# Fitting a nanobody to the surface of ClpS

The surface this nanobody covers is a patch of helices, with aromatic and acidic side chains side by side, bordered by a polar loop. It belongs to the ATP-dependent Clp protease adaptor ClpS from Bacteroidia.

Target sequence: MVSFSKRSEEHNREGNGNEVRTLTLHNDDINSFDHVIDVLCEVCQHDAIQAEQCAFLTHYTGSCQIKLGNMDDLILLKEQLSEQRLLVTID

Starting nanobody: EVQLVESGGGLVQPGGSLTLSCAASGFTVSSSYMAWYRQAPGKKRELVAYIFKTVYGAYMDSVKGRFTISRDNAKNSVYLQMNSLRAEDTAVYYCAKIGGSAVMGRPEDFIYWGQGTLVTVSS

Computed backbone of the complex, before any changes:
Amino acid sequence: MVSFSKRSEEHNREGNGNEVRTLTLHNDDINSFDHVIDVLCEVCQHDAIQAEQCAFLTHYTGSCQIKLGNMDDLILLKEQLSEQRLLVTID
Amino acid sequence: EVQLVESGGGLVQPGGSLTLSCAASGFTVSSSYMAWYRQAPGKKRELVAYIFKTVYGAYMDSVKGRFTISRDNAKNSVYLQMNSLRAEDTAVYYCAKIGGSAVMGRPEDFIYWGQGTLVTVSS
């Protein structure tokens, strides 16, 4: 398993209120690293380092949590990411 | 033409240290996804460490804290500092360039490999 040193707090899981959900990117045999990185920066507002880490983690472990938020916000992001052919789920 | 030349492998005792070097030509290491892989006898080639374009490194769990990947942009080279070596670190170590066009699910079709350098950790 490949491990990252990361300062981001976006991987935190918090419950209650407008219940916090998780948007997860899944590995696929279609998209290039460059395409995934570009889309994460454009749609999810990742900086270049965060996008690179997420793309390589997705490759190595099969998936990567890329955003936390409420269902309404994450549905919009999921629609945009799916239009760019990325495989994403909300949990 | 992309070329990767590893050096620095050899025989070392458990607990010892070794520095692997990878001299690159035909491209600029600072603008590329670079990695070290290793292949132990009878095993599949596995990722050891990789370095982002911004010099951050990532490592497999079994080497974390013992190995450090780095690069020297002026020499267009990548290094793997290996400390506290163990017998299970015995393998051929490969420098690799992963193309940005590599498909995320199967990037190995787009990896440029060096020739490899043998590291033997033995009493």
């Amino acid at each position: 398993m490949v491990s990252f040193s990361k300062r981001s707090e976006e991987h935190n899981r918090e419950g209650n209120g407008n219940e916090v959900r998780t948007l997860t990117l899944h590995n696929d045999d279609i998209n290039s690293f460059d395409h995934v990185i570009d889309v994460l920066c454009e749609v999810c507002q990742h900086d270049a380092i965060q996008a690179e880490q997420c793309a390589f983690l997705t490759h190595y472990t099969g998936s990567c949590q890329i955003k936390l938020g409420n269902m309404d916000d994450l549905i919009l992001l999921k629609e945009q990411l799916s239009e760019q052919r990325l495989l994403v789920t909300i949990d | 033409e992309v070329q990767l030349v590893e050096s620095g492998g050899g025989l070392v005792q458990p607990g010892g240290s070794l520095t692997l070097s990878c001299a690159a030509s035909g491209f600029t290491v600072s603008s590329s996804y670079m990695a070290w892989y290793r292949q132990a006898p009878g095993k599949k080639r596995e990722l050891v460490a990789y370095i982002f374009k911004t010099v951050y490194g990532a490592y497999m769990d079994s080497v974390k804290g013992r190995f450090t990947i780095s690069r020297d942009n002026a020499k267009n080279s990548v290094y793997l500092q290996m400390n506290s070596l163990r017998a299970e670190d015995t393998a051929v170590y490969y420098c690799a360039k992963i193309g940005g066009s590599a498909v995320m699910g199967r990037p190995e079709d787009f990896i440029y490999w060096g020739q490899g350098t043998l590291v033997t950790v033995s009493s």

All structures and outcomes here come from computation, not from experiment. Residues are numbered sequentially along each chain, not by an antibody scheme. Each trial changes the best design so far, called the reference, and is compared with it.

## CDR3 and the target's polar loop

Q: Trial 1. True or false: a nanobody with T54->E and M104->S would outperform the starting design.

A: False, it is predicted to underperform. In the reference, T54 of CDR2 rests against target I49, while M104 of CDR3 nestles among target N27, F33, V36, A55, T58 and H59. The variant cannot be placed reliably on ClpS, and this trial alone cannot divide the blame between the changes.

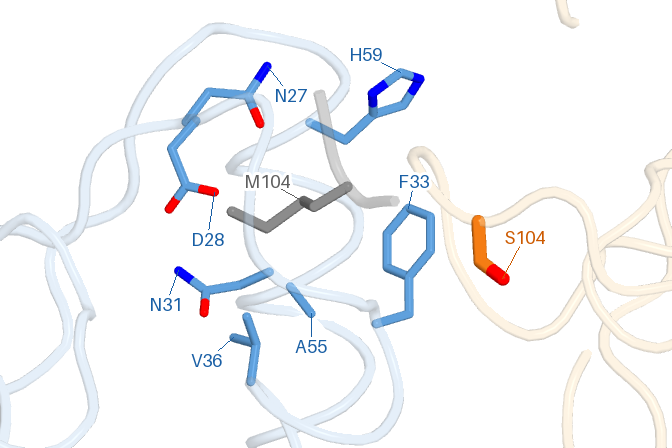
M104->S overlaid on the reference pose near target N27, F33, V36 and H59, with the old side chain gray, the new one orange and target residues blue. Each close-up shows one of several predicted models, with close polar atoms joined by dashes; a bond that most other predictions lack is treated as absent in the text.

Q: Trial 2. Assuming the G105->S variant were built, would it beat the reference?

A: Probably not; it is expected to fall short. The binder's G105 makes backbone hydrogen bonds with target N27 and D28. With serine, no dependable binding arrangement emerges. Such a close approach between backbones may leave little room for a side chain.

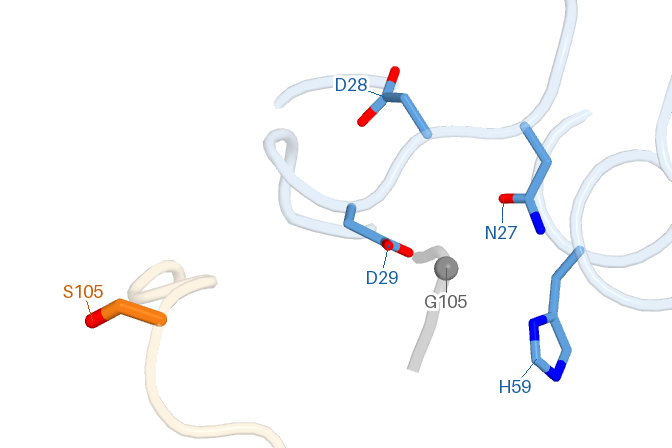
G105->S overlaid on the reference pose, beside target N27, D28, D29 and H59.

Q: Trial 3. Should M104->S on its own be adopted or avoided?

A: Avoided, since predicted binding drops. Methionine is long, flexible and nonpolar, well suited to the hollow around target F33, V36 and A55. The variant's position is uncertain, but serine is probably too short and polar to fill that space. This change is thus costly even without T54->E.

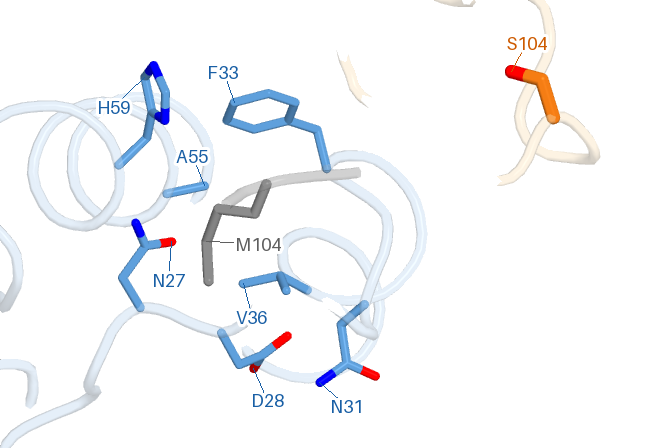
M104->S superimposed on the reference pose, among target N27, F33, V36, A55 and H59.

Q: Trial 4. Put plainly, does R106->F help or harm binding?

A: It harms it, according to the prediction. The binder's R106 only grazes target D29, yet with phenylalanine the modelled complex becomes unreliable. Opposite charges attract without tight contact, so arginine may contribute more beside this acidic loop than its light touch suggests.

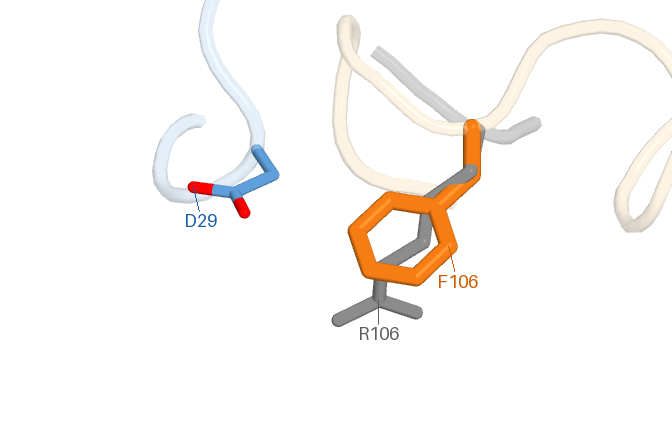
R106->F next to target D29.

Q: Trial 5. True or false: R106->I would improve on the reference.

A: False, it is computed to do worse. Isoleucine replaces the arginine near target D29 with a shorter, branched side chain, and no clear fit is found. Two differently shaped hydrophobic residues both lose, which hints that the missing charge matters.

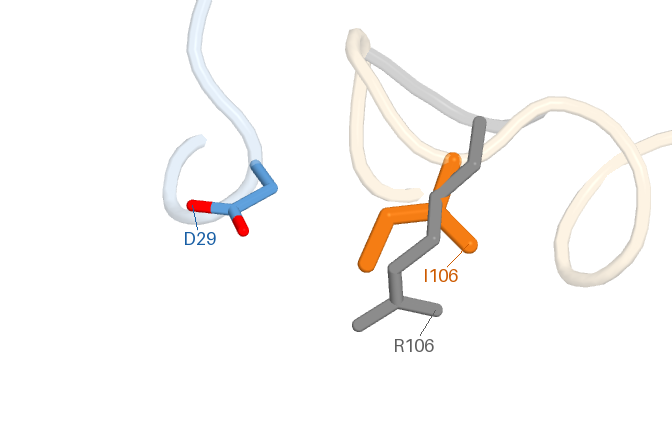
R106->I next to target D29.

Q: Trial 6. If the A102->Y variant were made, would it bind better than the reference?

A: Probably not; it is predicted to trail. The binder's A102 lies against target F33, and their backbones share a hydrogen bond. The tyrosine variant has no trustworthy placement. A large ring plausibly crowds a spot where a methyl group lets the chains meet.

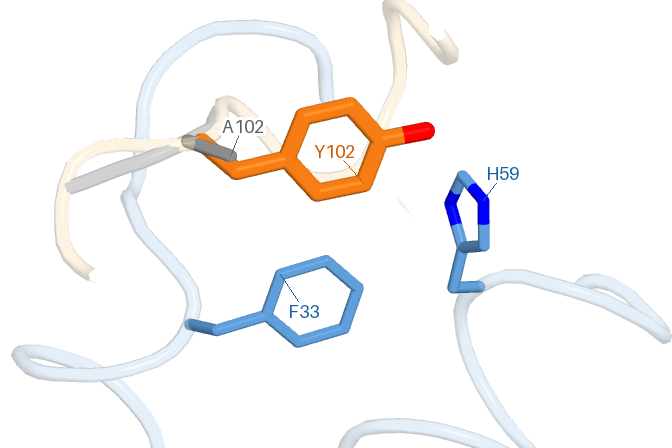
A102->Y with target F33 and H59.

Q: Trial 7. Is S101->L a change to adopt or to avoid?

A: One to avoid, as modelled binding weakens. The binder's S101 just brushes target S32 and D34, and where leucine would sit is unresolved. Those faint contacts explain little, though a greasy side chain may be a poor neighbour for these polar residues.

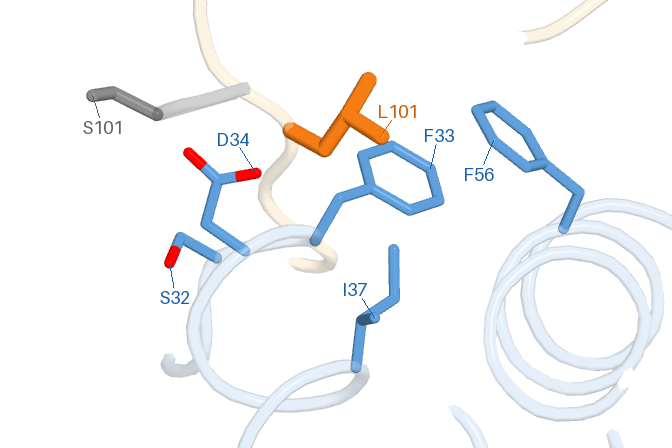
S101->L overlaid on the reference pose, near target S32, F33, D34, I37 and F56.

Q: Trial 8. In plain terms, does G99->D help or harm?

A: It helps predicted binding, and the D99 variant becomes the reference. Neither glycine nor aspartate at this CDR3 position keeps a lasting contact with ClpS, so contacts do not explain the gain. Aspartate allows fewer backbone shapes than glycine and might steady the loop.

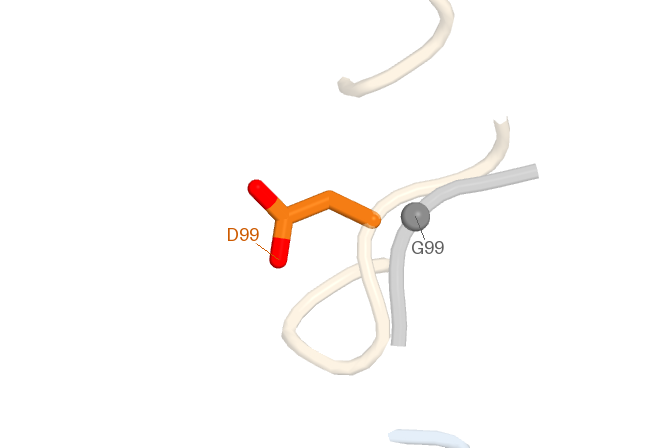
G99->D in the binder, with no target residue near enough to be drawn.

## Where the binder's loops meet the helices

Q: Trial 9. True or false: M104->E would outperform the reference, which now carries D99.

A: False, it is predicted to do far worse. The binder's methionine sits among target F33, V36, A55 and their neighbours, whereas glutamate yields no credible complex. Glutamate has much of methionine's reach, so length alone seems insufficient. Burying a charge in this largely nonpolar hollow is probably expensive.

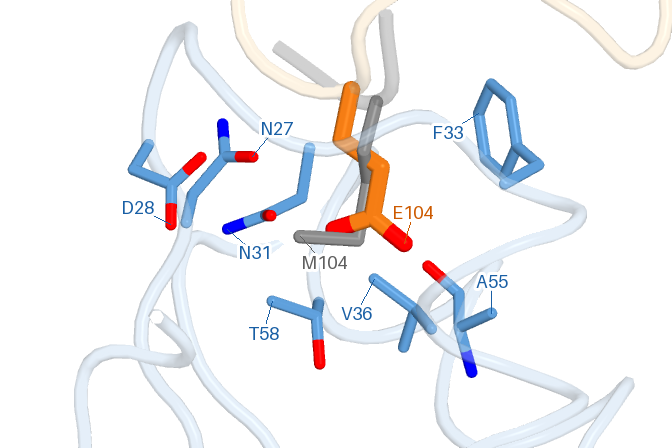
M104->E among target N27, F33, V36, A55 and T58.

Q: Trial 10. Supposing P107->E were built, would it beat the reference?

A: Probably not; its computed binding is poorer. In the reference, the ring of binder P107 leans on target F33 and H59. With glutamate, the nanobody's placement is in doubt. Proline offers both a nonpolar face and a constrained backbone, and losing either could matter.

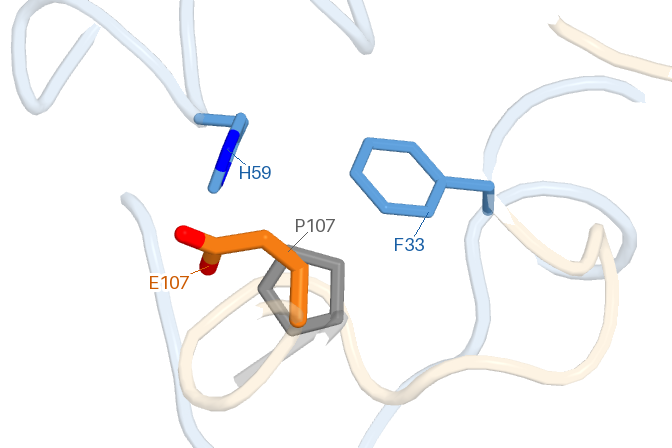
P107->E beside target F33 and H59.

Q: Trial 11. Should the pair G100->K and M104->S be adopted or avoided?

A: Avoided, because predicted binding drops steeply. The binder's G100 forms a backbone hydrogen bond with target D34, and M104 occupies the hollow beside target F33. The double variant finds no convincing fit. Lysine may add to the cost of M104->S, but it is not tested alone, and the reference has changed since trial 3.

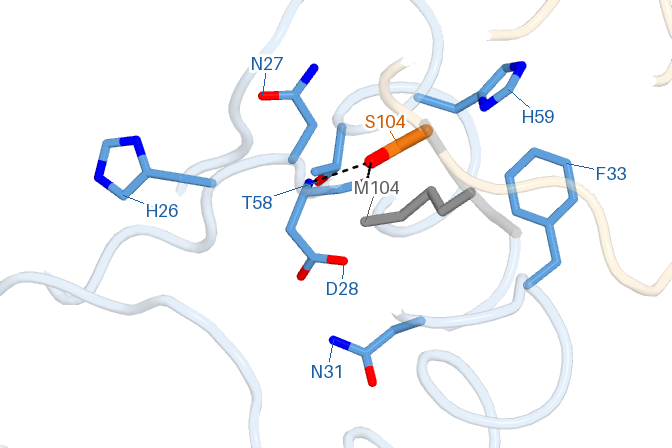
M104->S near target H26, N27, F33, T58 and H59.

Q: Trial 12. Simply put, does F52->K help or harm binding?

A: It is expected to harm it. The binder's F52, in CDR2, lies against target E52, Q53 and F56. Lysine could in principle pair with that glutamate, but the prediction gives no reliable geometry to support this. The helical surface seems better served by a broad aromatic ring.

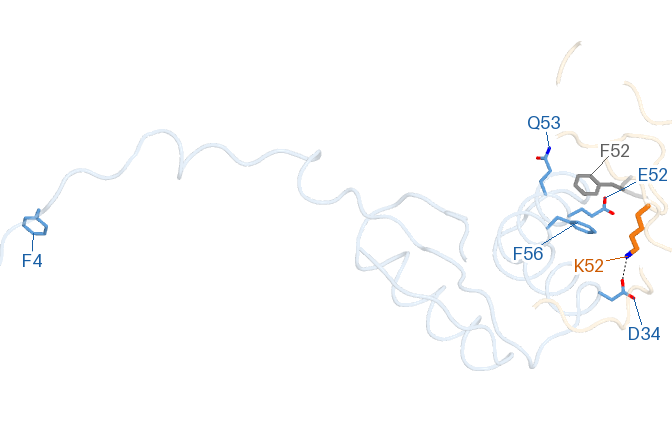
The binder's F52->K with target F4, D34, E52, Q53 and F56.

## CDR2, CDR3 and the ClpS surface beneath them

Q: Trial 13. True or false: R106->P would bind better than the reference.

A: False, it is modelled to bind less well. In this reference, binder R106 rests against target D29, while the proline variant cannot be positioned with confidence. Proline may distort the loop, but the simplest reading of phenylalanine, isoleucine and proline together is that each removes a useful positive charge.

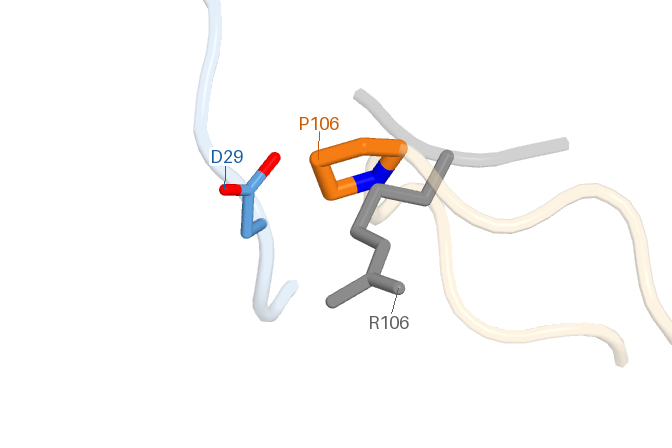
R106->P superimposed on the reference pose, beside target D29.

Q: Trial 14. Assuming a variant with G57->A and V103->P were built, would it beat the reference?

A: Most likely, yes, and by a large predicted margin, so both changes join D99 in the reference. Binder position 57, in CDR2, has no persistent target contact before or after. In CDR3, V103 touches target D29 and I30, while P103 keeps only D29. Elsewhere, binder Y50 gains a hydrogen bond to target E52. Both changes restrict the backbone and may help preset the binding shape, but neither can be credited separately.

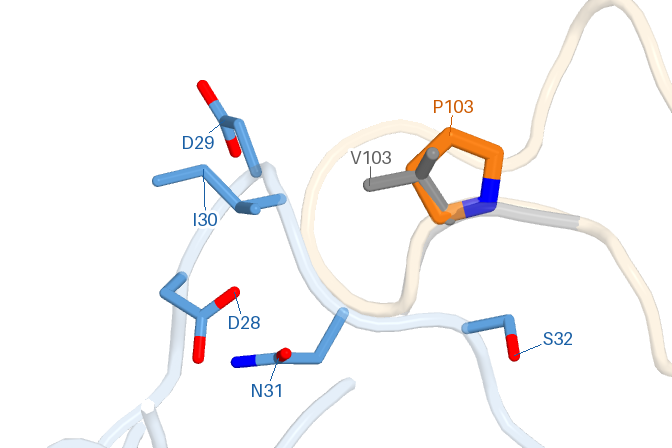
V103->P along target D28, D29, I30, N31 and S32.

Q: Trial 15. Is G105->L worth adopting, or best avoided?

A: Best avoided, as computed binding falls sharply. The binder's glycine bonds through its backbone to target N27 and D28, and leucine leaves no well-defined complex. Since small, polar serine also loses, the position probably needs glycine's compactness or its unusual backbone angles.

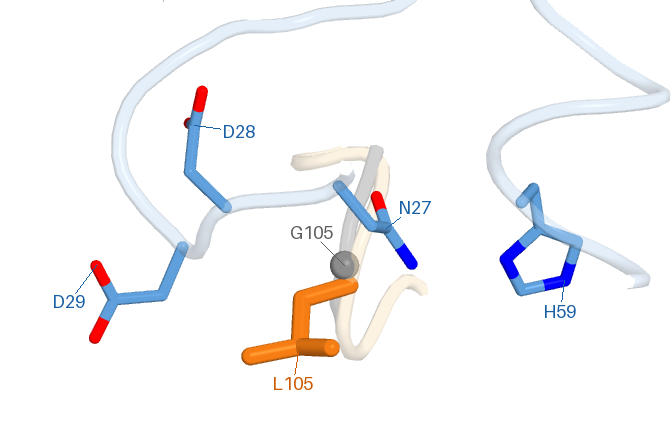
G105->L beside target N27, D28, D29 and H59.

Q: Trial 16. Plainly, does A102->I help or harm?

A: It harms predicted binding greatly. The binder's alanine sits snugly against target F33, backbone bonded to backbone, while the isoleucine variant has no settled position. Together with the tyrosine result, this suggests a size limit that applies to branched and aromatic side chains alike.

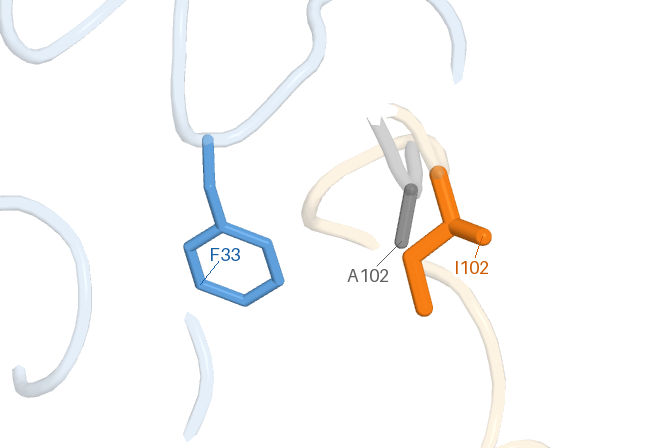
A102->I next to target F33.

Q: Trial 17. True or false: G100->S would outperform the reference.

A: False, it is predicted to fall far behind. Serine keeps the glycine's backbone hydrogen bonds with target F33 and D34, and even adds a hydrogen bond to D34. Binder F52 also gains contact with target F56. However, binder Y33 loses its hydrogen bond to target D34, and binder Y50 loses its bond to target E52. Serine may compete with Y33 and nudge the interface out of alignment, so that a new local bond costs more than it brings.

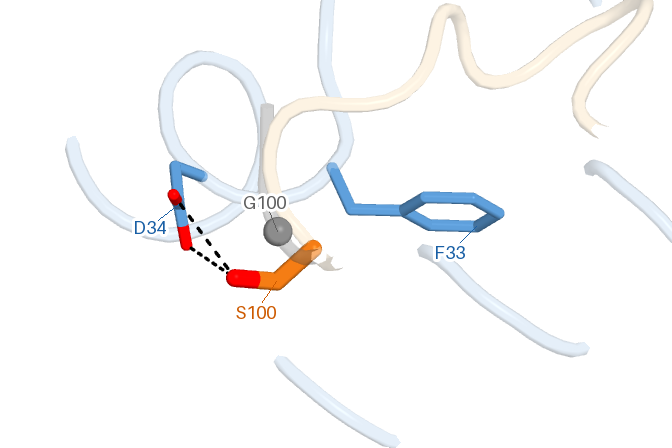
G100->S with target F33 and D34.

Q: Trial 18. If A58->Y were made, would it beat the reference?

A: Most likely, yes. Predicted binding improves, and the variant becomes the reference. The binder's A58, in CDR2, makes no consistent contact with ClpS, whereas tyrosine reaches target L57, Y60 and T61. Binder F52 also comes into contact with target L57. The large ring appears to cover helical surface that alanine cannot reach.

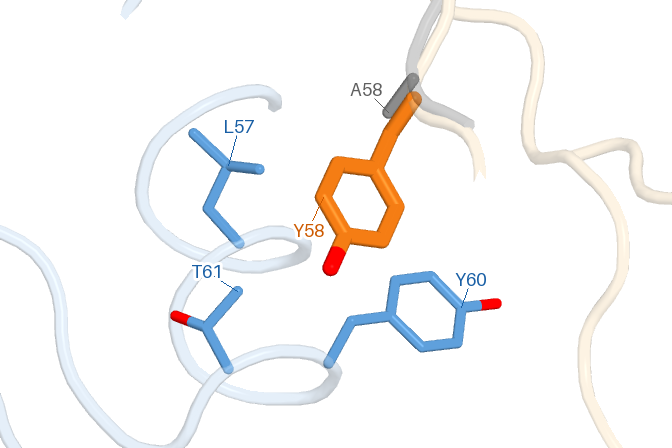
A58->Y with target L57, Y60 and T61.

## The whole interface

The best design overall carries G57->A, A58->Y, G99->D and V103->P. It is predicted to bind far better than the starting nanobody, and its interface is modelled with confidence.

Final nanobody: EVQLVESGGGLVQPGGSLTLSCAASGFTVSSSYMAWYRQAPGKKRELVAYIFKTVYAYYMDSVKGRFTISRDNAKNSVYLQMNSLRAEDTAVYYCAKIDGSAPMGRPEDFIYWGQGTLVTVSS

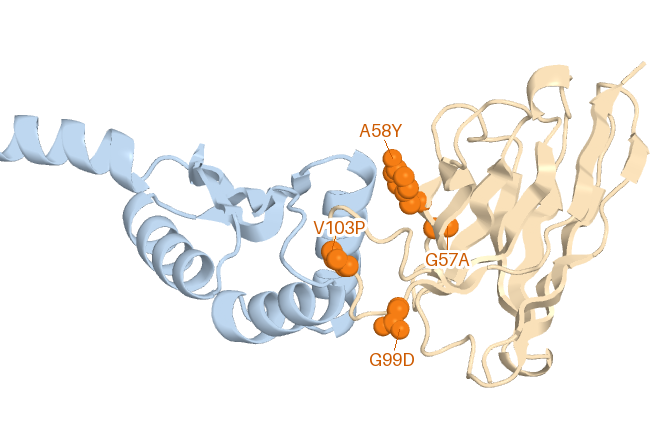
The final complex, with ClpS pale blue, the nanobody pale orange and the side chains that differ from the start as orange spheres.

What does ClpS want from a binder? The predictions favor a CDR3 that lies backbone to backbone with the target between D28 and D34, with glycine at binder positions 100 and 105 and a small alanine at 102. They favor a long, nonpolar methionine at 104 for the hollow around target F33, V36 and A55. Nearby in the binder, they prefer serine to leucine at 101, a positive arginine at 106 beside target D29, and proline at 107 against target F33 and H59.

Across the helices, the predictions favor aromatic side chains. The trials support binder F52 and Y58 directly. Binder Y33, Y37 and Y50 are not varied, but in the final model they hydrogen-bond to target D34, Y60 and E52, respectively. Binder D99 and the pair A57 and P103 are also favored, perhaps because they shape the loops.

The predictions disfavor extra bulk where the backbones meet, a short polar or acidic residue in the methionine's hollow, loss of the positive charge beside the acidic loop, and charged replacements for the rings of binder F52 and P107. Among the changes tried, added bulk is best placed at binder position 58, where there is helical surface left to cover.